Researcher: A target lysine ringed by binder aspartates marks this site on a bacterial pyrimidine/purine nucleoside phosphorylase. The binder is a nanobody.

The target sequence is MSKKINNATIVQNANVYFDGKVNSRTVETADGEIVTLGFMQPGSYEFNTSSTELMTVLNGSMVIKRENDDDWKEFTAGTSFTVAKDSSFQVKVDTFADYSCSYS

The starting nanobody is QVQLVESGGGLVQAGGSLRLSCVVSGSSISLRLLGWYRQAPGKQRELVAAIDGDGDTKYVDSVKGRFTISKDNAKKTVYLQMNSLKPEDTADYFCNLQVPPPPRSDVWGQGTQVTVSS

The two are predicted to dock like this:
Amino acid sequence: MSKKINNATIVQNANVYFDGKVNSRTVETADGEIVTLGFMQPGSYEFNTSSTELMTVLNGSMVIKRENDDDWKEFTAGTSFTVAKDSSFQVKVDTFADYSCSYS
Amino acid sequence: QVQLVESGGGLVQAGGSLRLSCVVSGSSISLRLLGWYRQAPGKQRELVAAIDGDGDTKYVDSVKGRFTISKDNAKKTVYLQMNSLKPEDTADYFCNLQVPPPPRSDVWGQGTQVTVSS
């Protein structure tokens, strides 16, 4: 069942990364929380964090490696992982990844 | 802190070659989007070449066939090999590293001057 975000403010312009292979939109929830909703095409990427992030895969899959991970870990639709603030993580996407990211 | 330091610029005669280097500290580069940009006096900064984590490259039309972007992930260095240089290639050349997501999206080097004399 798809999760809904009700009564949100949406930043109209997309965030565009990696020459268009990754995009996201910034959403402020009714509670004042910031969420980004994004999509990754097949490819290999690296992202930095300024805050602790909860990444949730909504459709597709991604394989990730955080700074302290010993090995790559796969996350499929309905699964989540955290990334510590002031860190980074690497992502490999074979088909596509549809995701939600929340910040704390 | 992520920092980029360019080198390899200088004065060269038309038809000559230069190799620019950009050393990145404070980040790995293997899965990042890296680019070379240039800015001639009185003009806007323009993309010259880019390379991504999959090794895909992109060039502005005016340099295709003459310039080659490459990188060495172990040395955290990105290169621009510039061949068959023309006076119109005269500019400050800047290295760029994309560090998504905001608030830091791009990191720039200080630039290295390339002057092509006839």

How do they meet?

Modeller: Every structure and outcome here is a computed prediction, and none is an experimental measurement. Numbering runs sequentially along each chain, without an antibody scheme. The nanobody's CDR2 loop forms salt bridges from Asp52, Asp54 and Asp56 to that lysine, Lys21. CDR1 lies against the target strand carrying Glu46, while CDR3 covers target Tyr17, Phe18, Phe47 and Asn48. Each mutant is made from and compared with the incumbent, the best design so far.

Researcher: What does p.Pro101Leu do in CDR3?

Modeller: It ranks about the same, so the starting design stays. The proline rests on target Tyr17. Leucine makes a backbone hydrogen bond to Tyr17 and touches target Asn48 and Thr49, but binder Pro102 loses its Tyr17 contact. The gains and losses may cancel.

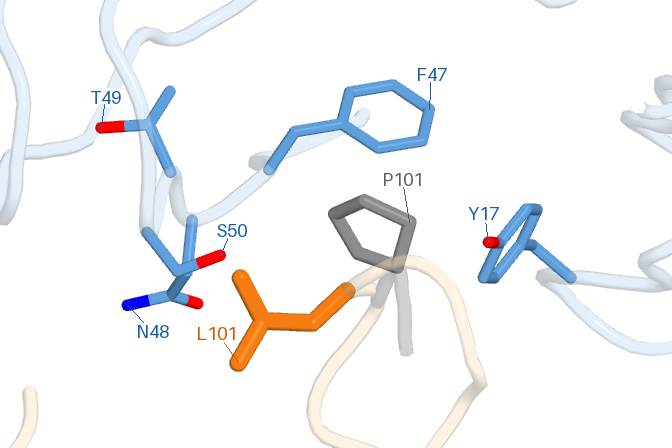
The p.Pro101Leu mutation, with the old side chain gray, the new one orange, and target residues including Tyr17, Asn48 and Thr49 blue. Throughout, dashed lines are the polar contacts of just the one model drawn; the discussion ignores those that don't recur across predictions.

Researcher: And p.Val99Lys, in the same loop?

Modeller: That mutant ranks far worse and is dropped. Valine sits against target Asn48, and with lysine the nanobody has no reliable placement. A long, charged side chain may fit poorly in this version of the loop, though there are no new contacts to confirm that.

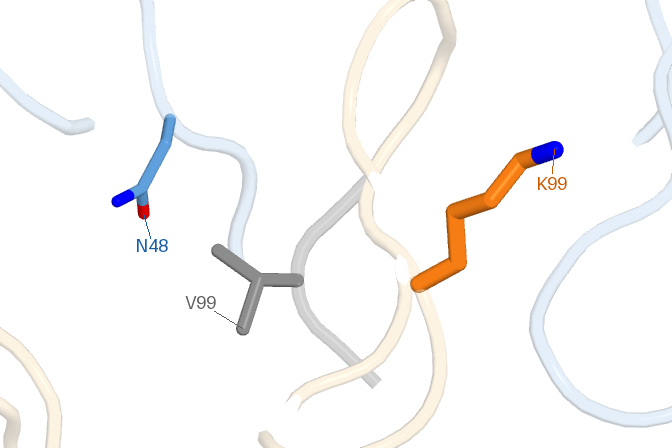
The p.Val99Lys mutant laid onto the earlier design's pose, beside target Asn48.

Researcher: What about p.Pro103Leu, further along CDR3?

Modeller: It ranks worse, and the proline stays. Binder Pro103 has no steady target contact, and the mutant's position is uncertain, so contacts do not explain the result. Proline restricts the backbone and may help shape the loop.

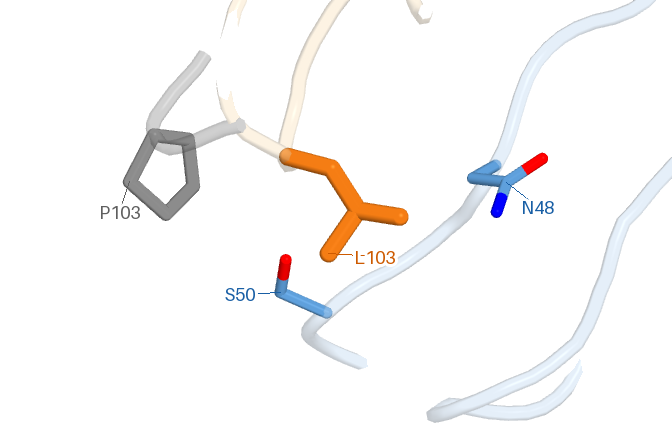
The p.Pro103Leu mutant superposed on the earlier design's pose, with target Asn48 and Ser50.

Researcher: How does p.Ser28Gln + p.Arg32Ile fare in CDR1?

Modeller: The pair ranks far worse and is discarded. Binder Ser28 hydrogen-bonds to target Glu46, while Arg32 lies against that glutamate, forms a salt bridge with it and hydrogen-bonds to target Asn48. No dependable complex emerges for the mutant. Isoleucine cannot supply arginine's polar interactions, but the effects of the two mutations are not separated.

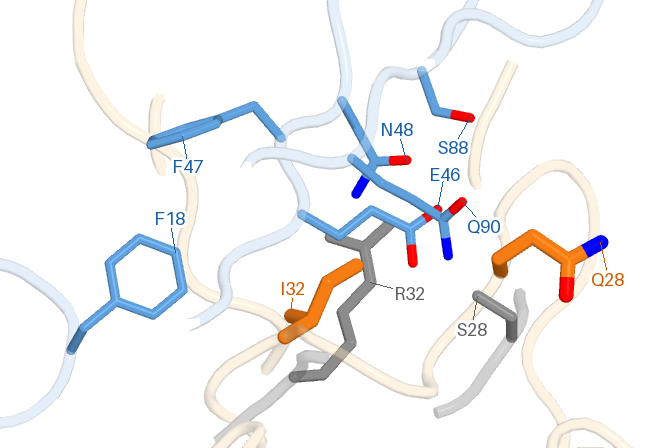
The p.Ser28Gln + p.Arg32Ile mutations, with target residues including Glu46 and Asn48.

Researcher: What happens with p.Asp54Ile in CDR2?

Modeller: It ranks far worse, so aspartate is retained. Besides pairing with target Lys21, Asp54 nestles against target Gly43 and Ser44 and hydrogen-bonds to the serine's backbone and side chain. The mutant cannot be placed with confidence, plausibly because a hydrocarbon side chain leaves those polar groups without a partner.

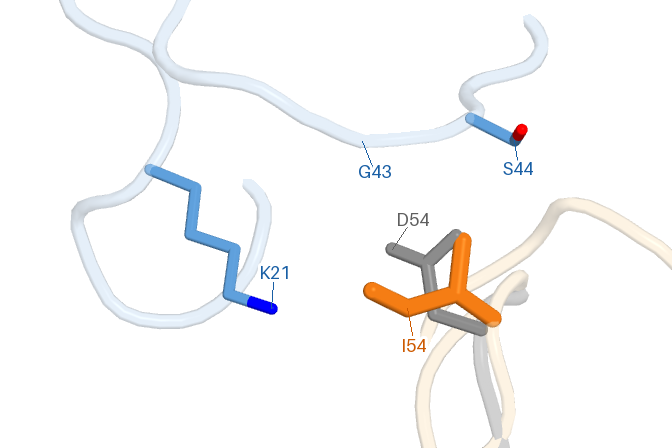
The p.Asp54Ile mutation beside target Lys21, Gly43 and Ser44.

Researcher: And p.Leu31Arg + p.Pro100Ile, spanning CDR1 and CDR3?

Modeller: Together they rank far worse, and neither is kept. Binder Leu31 touches target Ser44, Tyr45 and Gln90, and Pro100 fits against target Tyr17, Phe18 and Phe47. Their backbones also hydrogen-bond to the target backbone, at Glu46 and Asn48 respectively. The mutant's arrangement is unresolved, and either mutation could be spoiling a close fit.

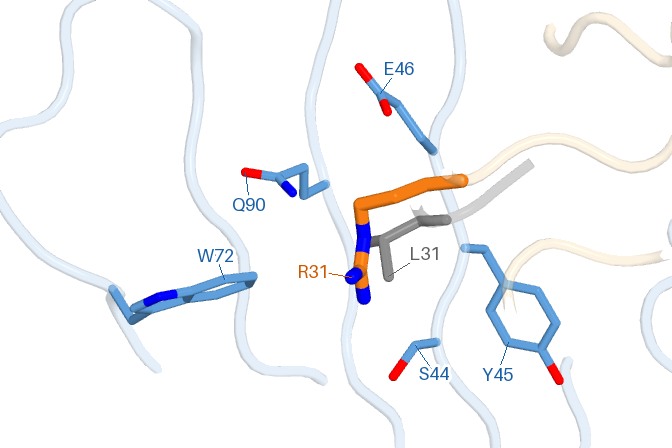
The p.Leu31Arg mutation, with target Ser44, Tyr45, Glu46, Trp72 and Gln90.

Researcher: What comes of p.Pro101Trp + p.Pro103Asn?

Modeller: This mutant ranks far worse, leaving the incumbent in place. Of these CDR3 prolines, only Pro101 steadily touches the target, at Tyr17, and the mutant yields no trustworthy interface. Tryptophan's bulk or a looser loop could be responsible.

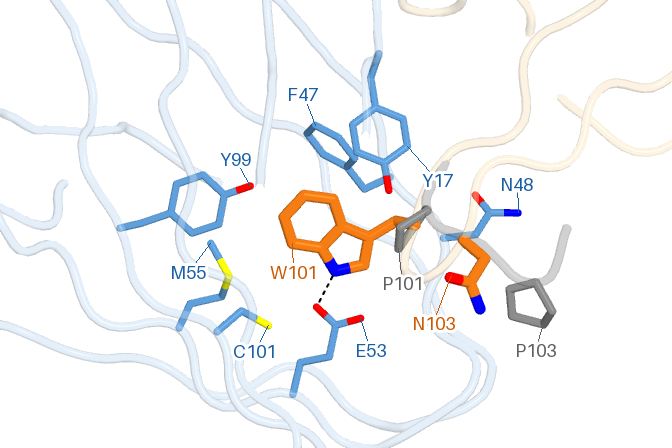
The p.Pro101Trp + p.Pro103Asn mutations, with target residues including Tyr17, Phe47 and Asn48.

Researcher: How about p.Arg32Tyr?

Modeller: Tyrosine ranks far worse, so arginine stays. Its links to target Glu46 and Asn48 give way to an uncertain placement. Tyrosine can hydrogen-bond but has no positive charge, which suggests that arginine's charge and reach matter here.

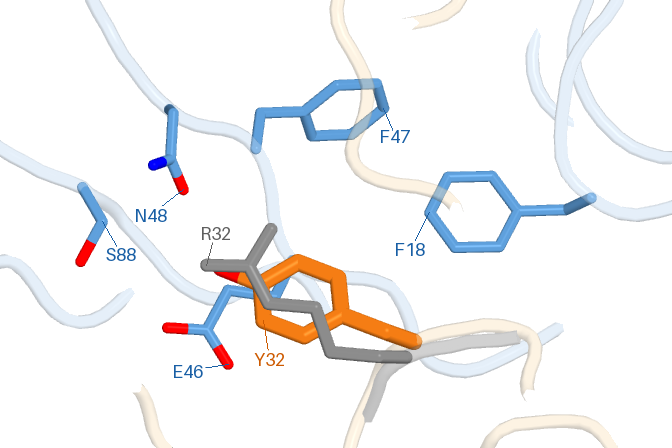
The p.Arg32Tyr mutant laid onto the earlier design's pose, near target Phe18, Glu46 and Asn48.

Researcher: What does p.Pro101Glu do?

Modeller: It ranks better and becomes the incumbent. Position 101 moves its contact from target Tyr17 to Asn48, and binder Pro102 also leaves Tyr17. No salt bridge appears, and leucine makes a similar shift without improving the rank, so the contacts do not readily explain the gain.

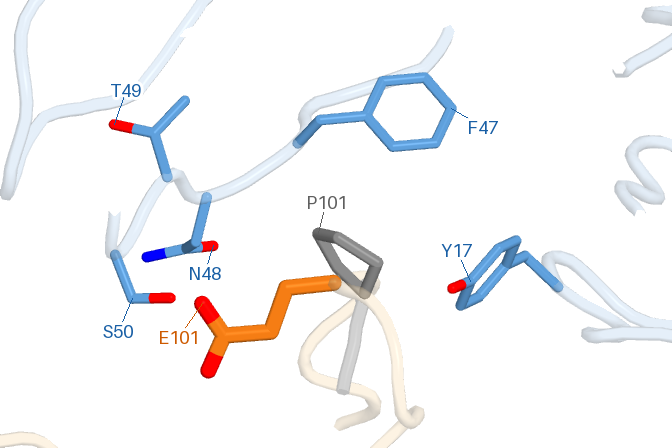
The p.Pro101Glu mutation, with target residues including Tyr17, Asn48 and Thr49.

Researcher: And p.Leu31Phe in CDR1?

Modeller: Phenylalanine ranks better and is carried forward alongside Glu101. In the incumbent, leucine touches target Tyr45 and Gln90. The ring keeps these contacts and extends to target Ser44, Glu46, Trp72 and Lys92, with the backbone hydrogen bond to Glu46 intact. A broad, flat side chain probably covers this patch more completely.

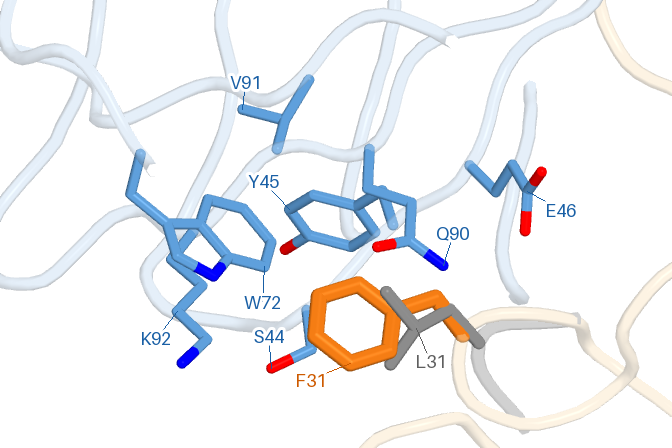
The p.Leu31Phe mutation among target residues including Tyr45, Trp72, Gln90 and Lys92.

Researcher: What about p.Leu33Pro, in the same loop?

Modeller: It ranks far worse and is set aside. Binder Leu33 makes a hydrophobic contact with target Phe18, whereas the mutant has no well-defined position. Proline is shorter and constrains the backbone, and either property could hurt.

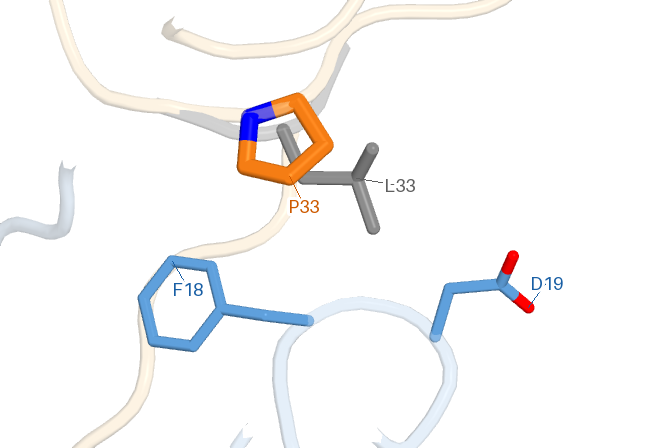
The p.Leu33Pro mutation beside target Phe18 and Asp19.

Researcher: And p.Leu33Lys?

Modeller: Lysine also ranks far worse, so leucine remains. Although target Asp19 is nearby, no credible complex emerges. Taken with proline, this suggests that target Phe18 favors a nonpolar neighbour with leucine's reach.

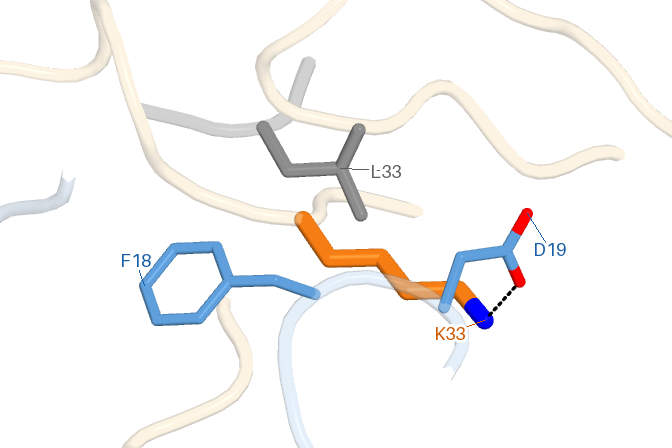
The p.Leu33Lys mutation beside target Phe18 and Asp19.

Researcher: How does p.Phe31Gln fare?

Modeller: It ranks far worse, and Phe31 is kept. The ring spans the target patch around Tyr45, Trp72 and Lys92, but the glutamine mutant cannot be positioned reliably. The order of phenylalanine, then leucine, then glutamine fits a preference for a large hydrophobic surface.

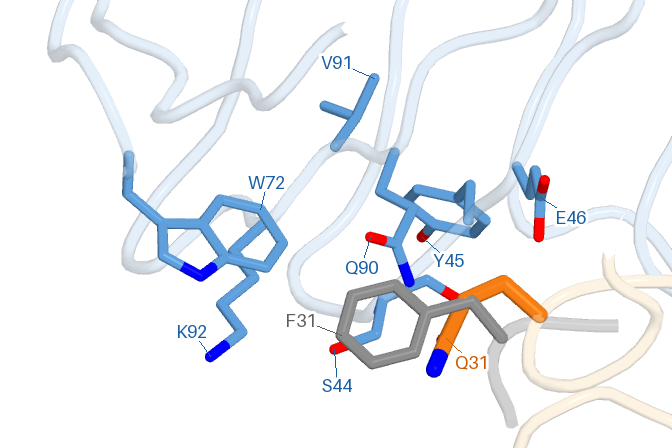
The p.Phe31Gln mutation, with target residues including Tyr45, Trp72 and Lys92.

Researcher: What happens with p.Ala50His + p.Val99Lys, in CDR2 and CDR3?

Modeller: The pair ranks better, and both join the incumbent. Binder Ala50 has no consistent target contact, whereas histidine reaches target Asp19, a suitable partner for a hydrogen-bond donor. Lys99 rests against target Asn48 as valine does. Lysine alone ranks far worse in the starting design, but this background also carries Phe31 and Glu101, so the gain cannot be assigned to histidine. The effect of Lys99 seems to depend on its context.

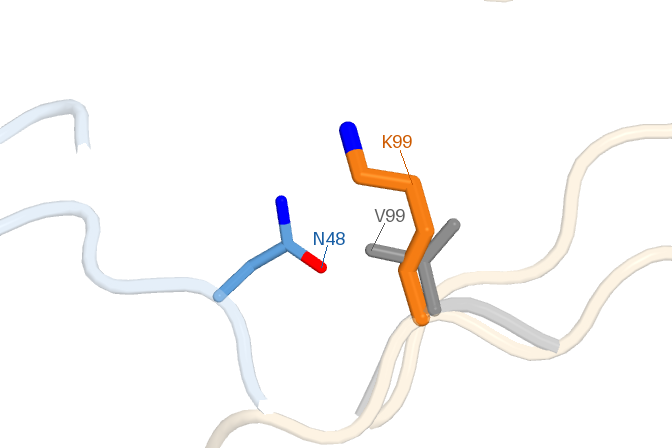
The p.Val99Lys mutation beside target Asn48.

Researcher: And p.Glu101Pro + p.Pro102Asn in CDR3?

Modeller: This mutant ranks better and takes over as incumbent. Beforehand, binder Glu101 has a backbone hydrogen bond to target Tyr17 and touches Asn48, while binder Pro102 meets the target's Tyr103. Afterwards, the restored Pro101 lies on Tyr17 and Asn102 has no steady partner.

Elsewhere, binder Asp54 regains its salt bridge to target Lys21. Binder Ser28 and Gln98 lose their hydrogen bonds to target Glu46 and the Phe18 backbone respectively, and binder Arg104 leaves Tyr17. This mixed exchange does not clearly explain the gain, and neither mutation can take the credit alone.

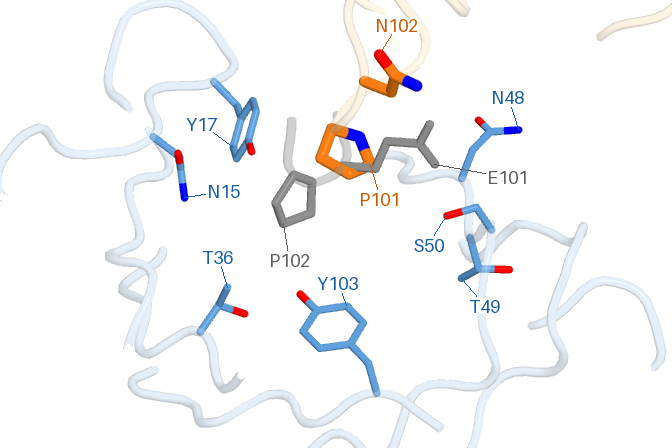
The p.Glu101Pro + p.Pro102Asn mutations, with target residues including Tyr17, Asn48 and Tyr103.

Researcher: What does p.Leu33Pro + p.Pro100Ile do?

Modeller: It ranks far worse and is not kept. Binder Pro33 still touches target Phe18, but Ile100 retains only Phe18, losing Tyr17, Phe47 and the backbone hydrogen bond to Asn48. Binder Phe31 also loses its backbone bond to target Glu46, Asp56 its salt bridge to Lys21, and Lys99 its contact with Asn48.

New contacts form from binder Gln98, Lys99 and Pro101 to target Asp19, Tyr17 and Phe47 respectively, suggesting that CDR3 shifts. Since p.Leu33Pro alone ranks far worse in an earlier incumbent, isoleucine's share is unknown.

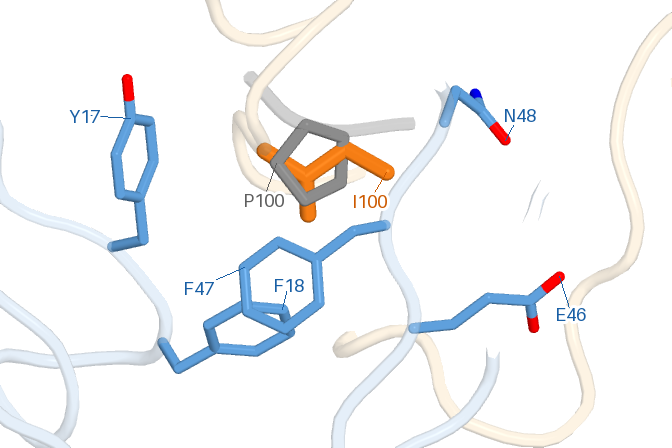
The p.Pro100Ile mutation, with target residues including Tyr17, Phe18, Phe47 and Asn48.

Researcher: How about p.Asp52Glu in CDR2?

Modeller: Glutamate ranks worse, so aspartate stays. It preserves the salt bridge to target Lys21 and lies against that lysine, but brings its negative charge close to target Asp19. Binder Asp54 also loses its contact with target Gly43 and its hydrogen bonds to Ser44. The extra length probably introduces repulsion and unsettles the loop.

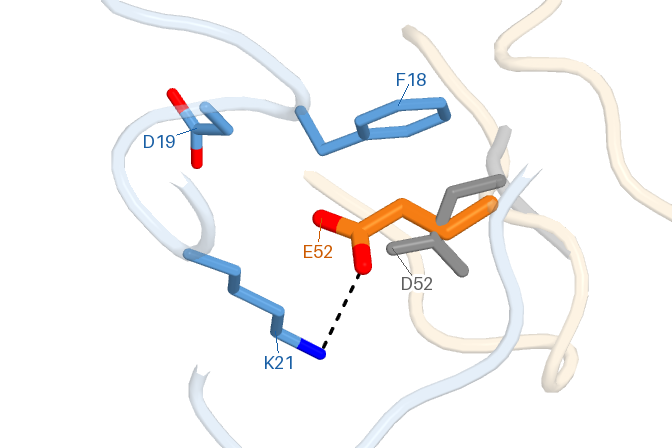
The p.Asp52Glu mutation, with target Phe18, Asp19 and Lys21.

Researcher: Which design is best overall?

Modeller: The one carrying p.Leu31Phe + p.Ala50His + p.Val99Lys + p.Pro102Asn, with position 101 back at proline. It ranks far better than the start, and its interface is predicted with confidence.

Its sequence is QVQLVESGGGLVQAGGSLRLSCVVSGSSISFRLLGWYRQAPGKQRELVAHIDGDGDTKYVDSVKGRFTISKDNAKKTVYLQMNSLKPEDTADYFCNLQKPPNPRSDVWGQGTQVTVSS

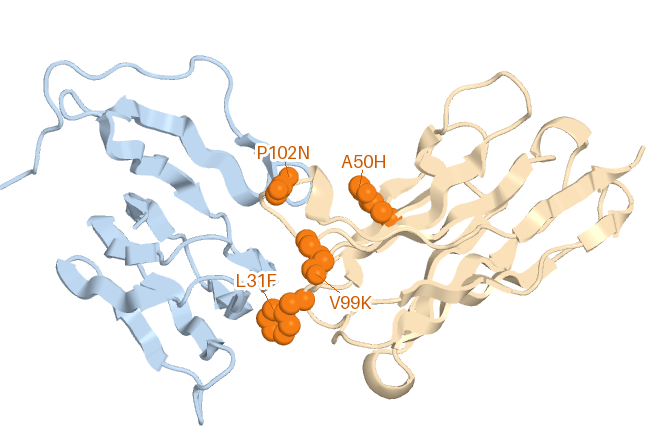
The whole final complex, with the target pale blue, the binder pale orange and side chains that differ from the start as orange spheres.

Researcher: What does this target want from a binder?

Modeller: In CDR1, the predictions favor an aromatic ring at 31 for the target patch around Tyr45 and Trp72, arginine at 32 for Glu46 and Asn48, and leucine at 33 for Phe18. In CDR2, they favor short acidic side chains at 52 and 54, which join Asp56 around target Lys21, and they accommodate histidine at 50 beside target Asp19. In CDR3, the best design keeps Pro100 against the target's aromatic cluster, although that position is never changed alone. Backbone hydrogen bonds from binder positions 31 and 100 tie both loops to the same target strand.

Binder positions 101 and 102 allow some variation, while lysine at 99 depends on context. The predictions argue against glutamine at 31, losing the charge at 32 or 54, proline or lysine at 33, lengthening the acid at 52, and replacing Pro103, even though it makes no steady contact with the target.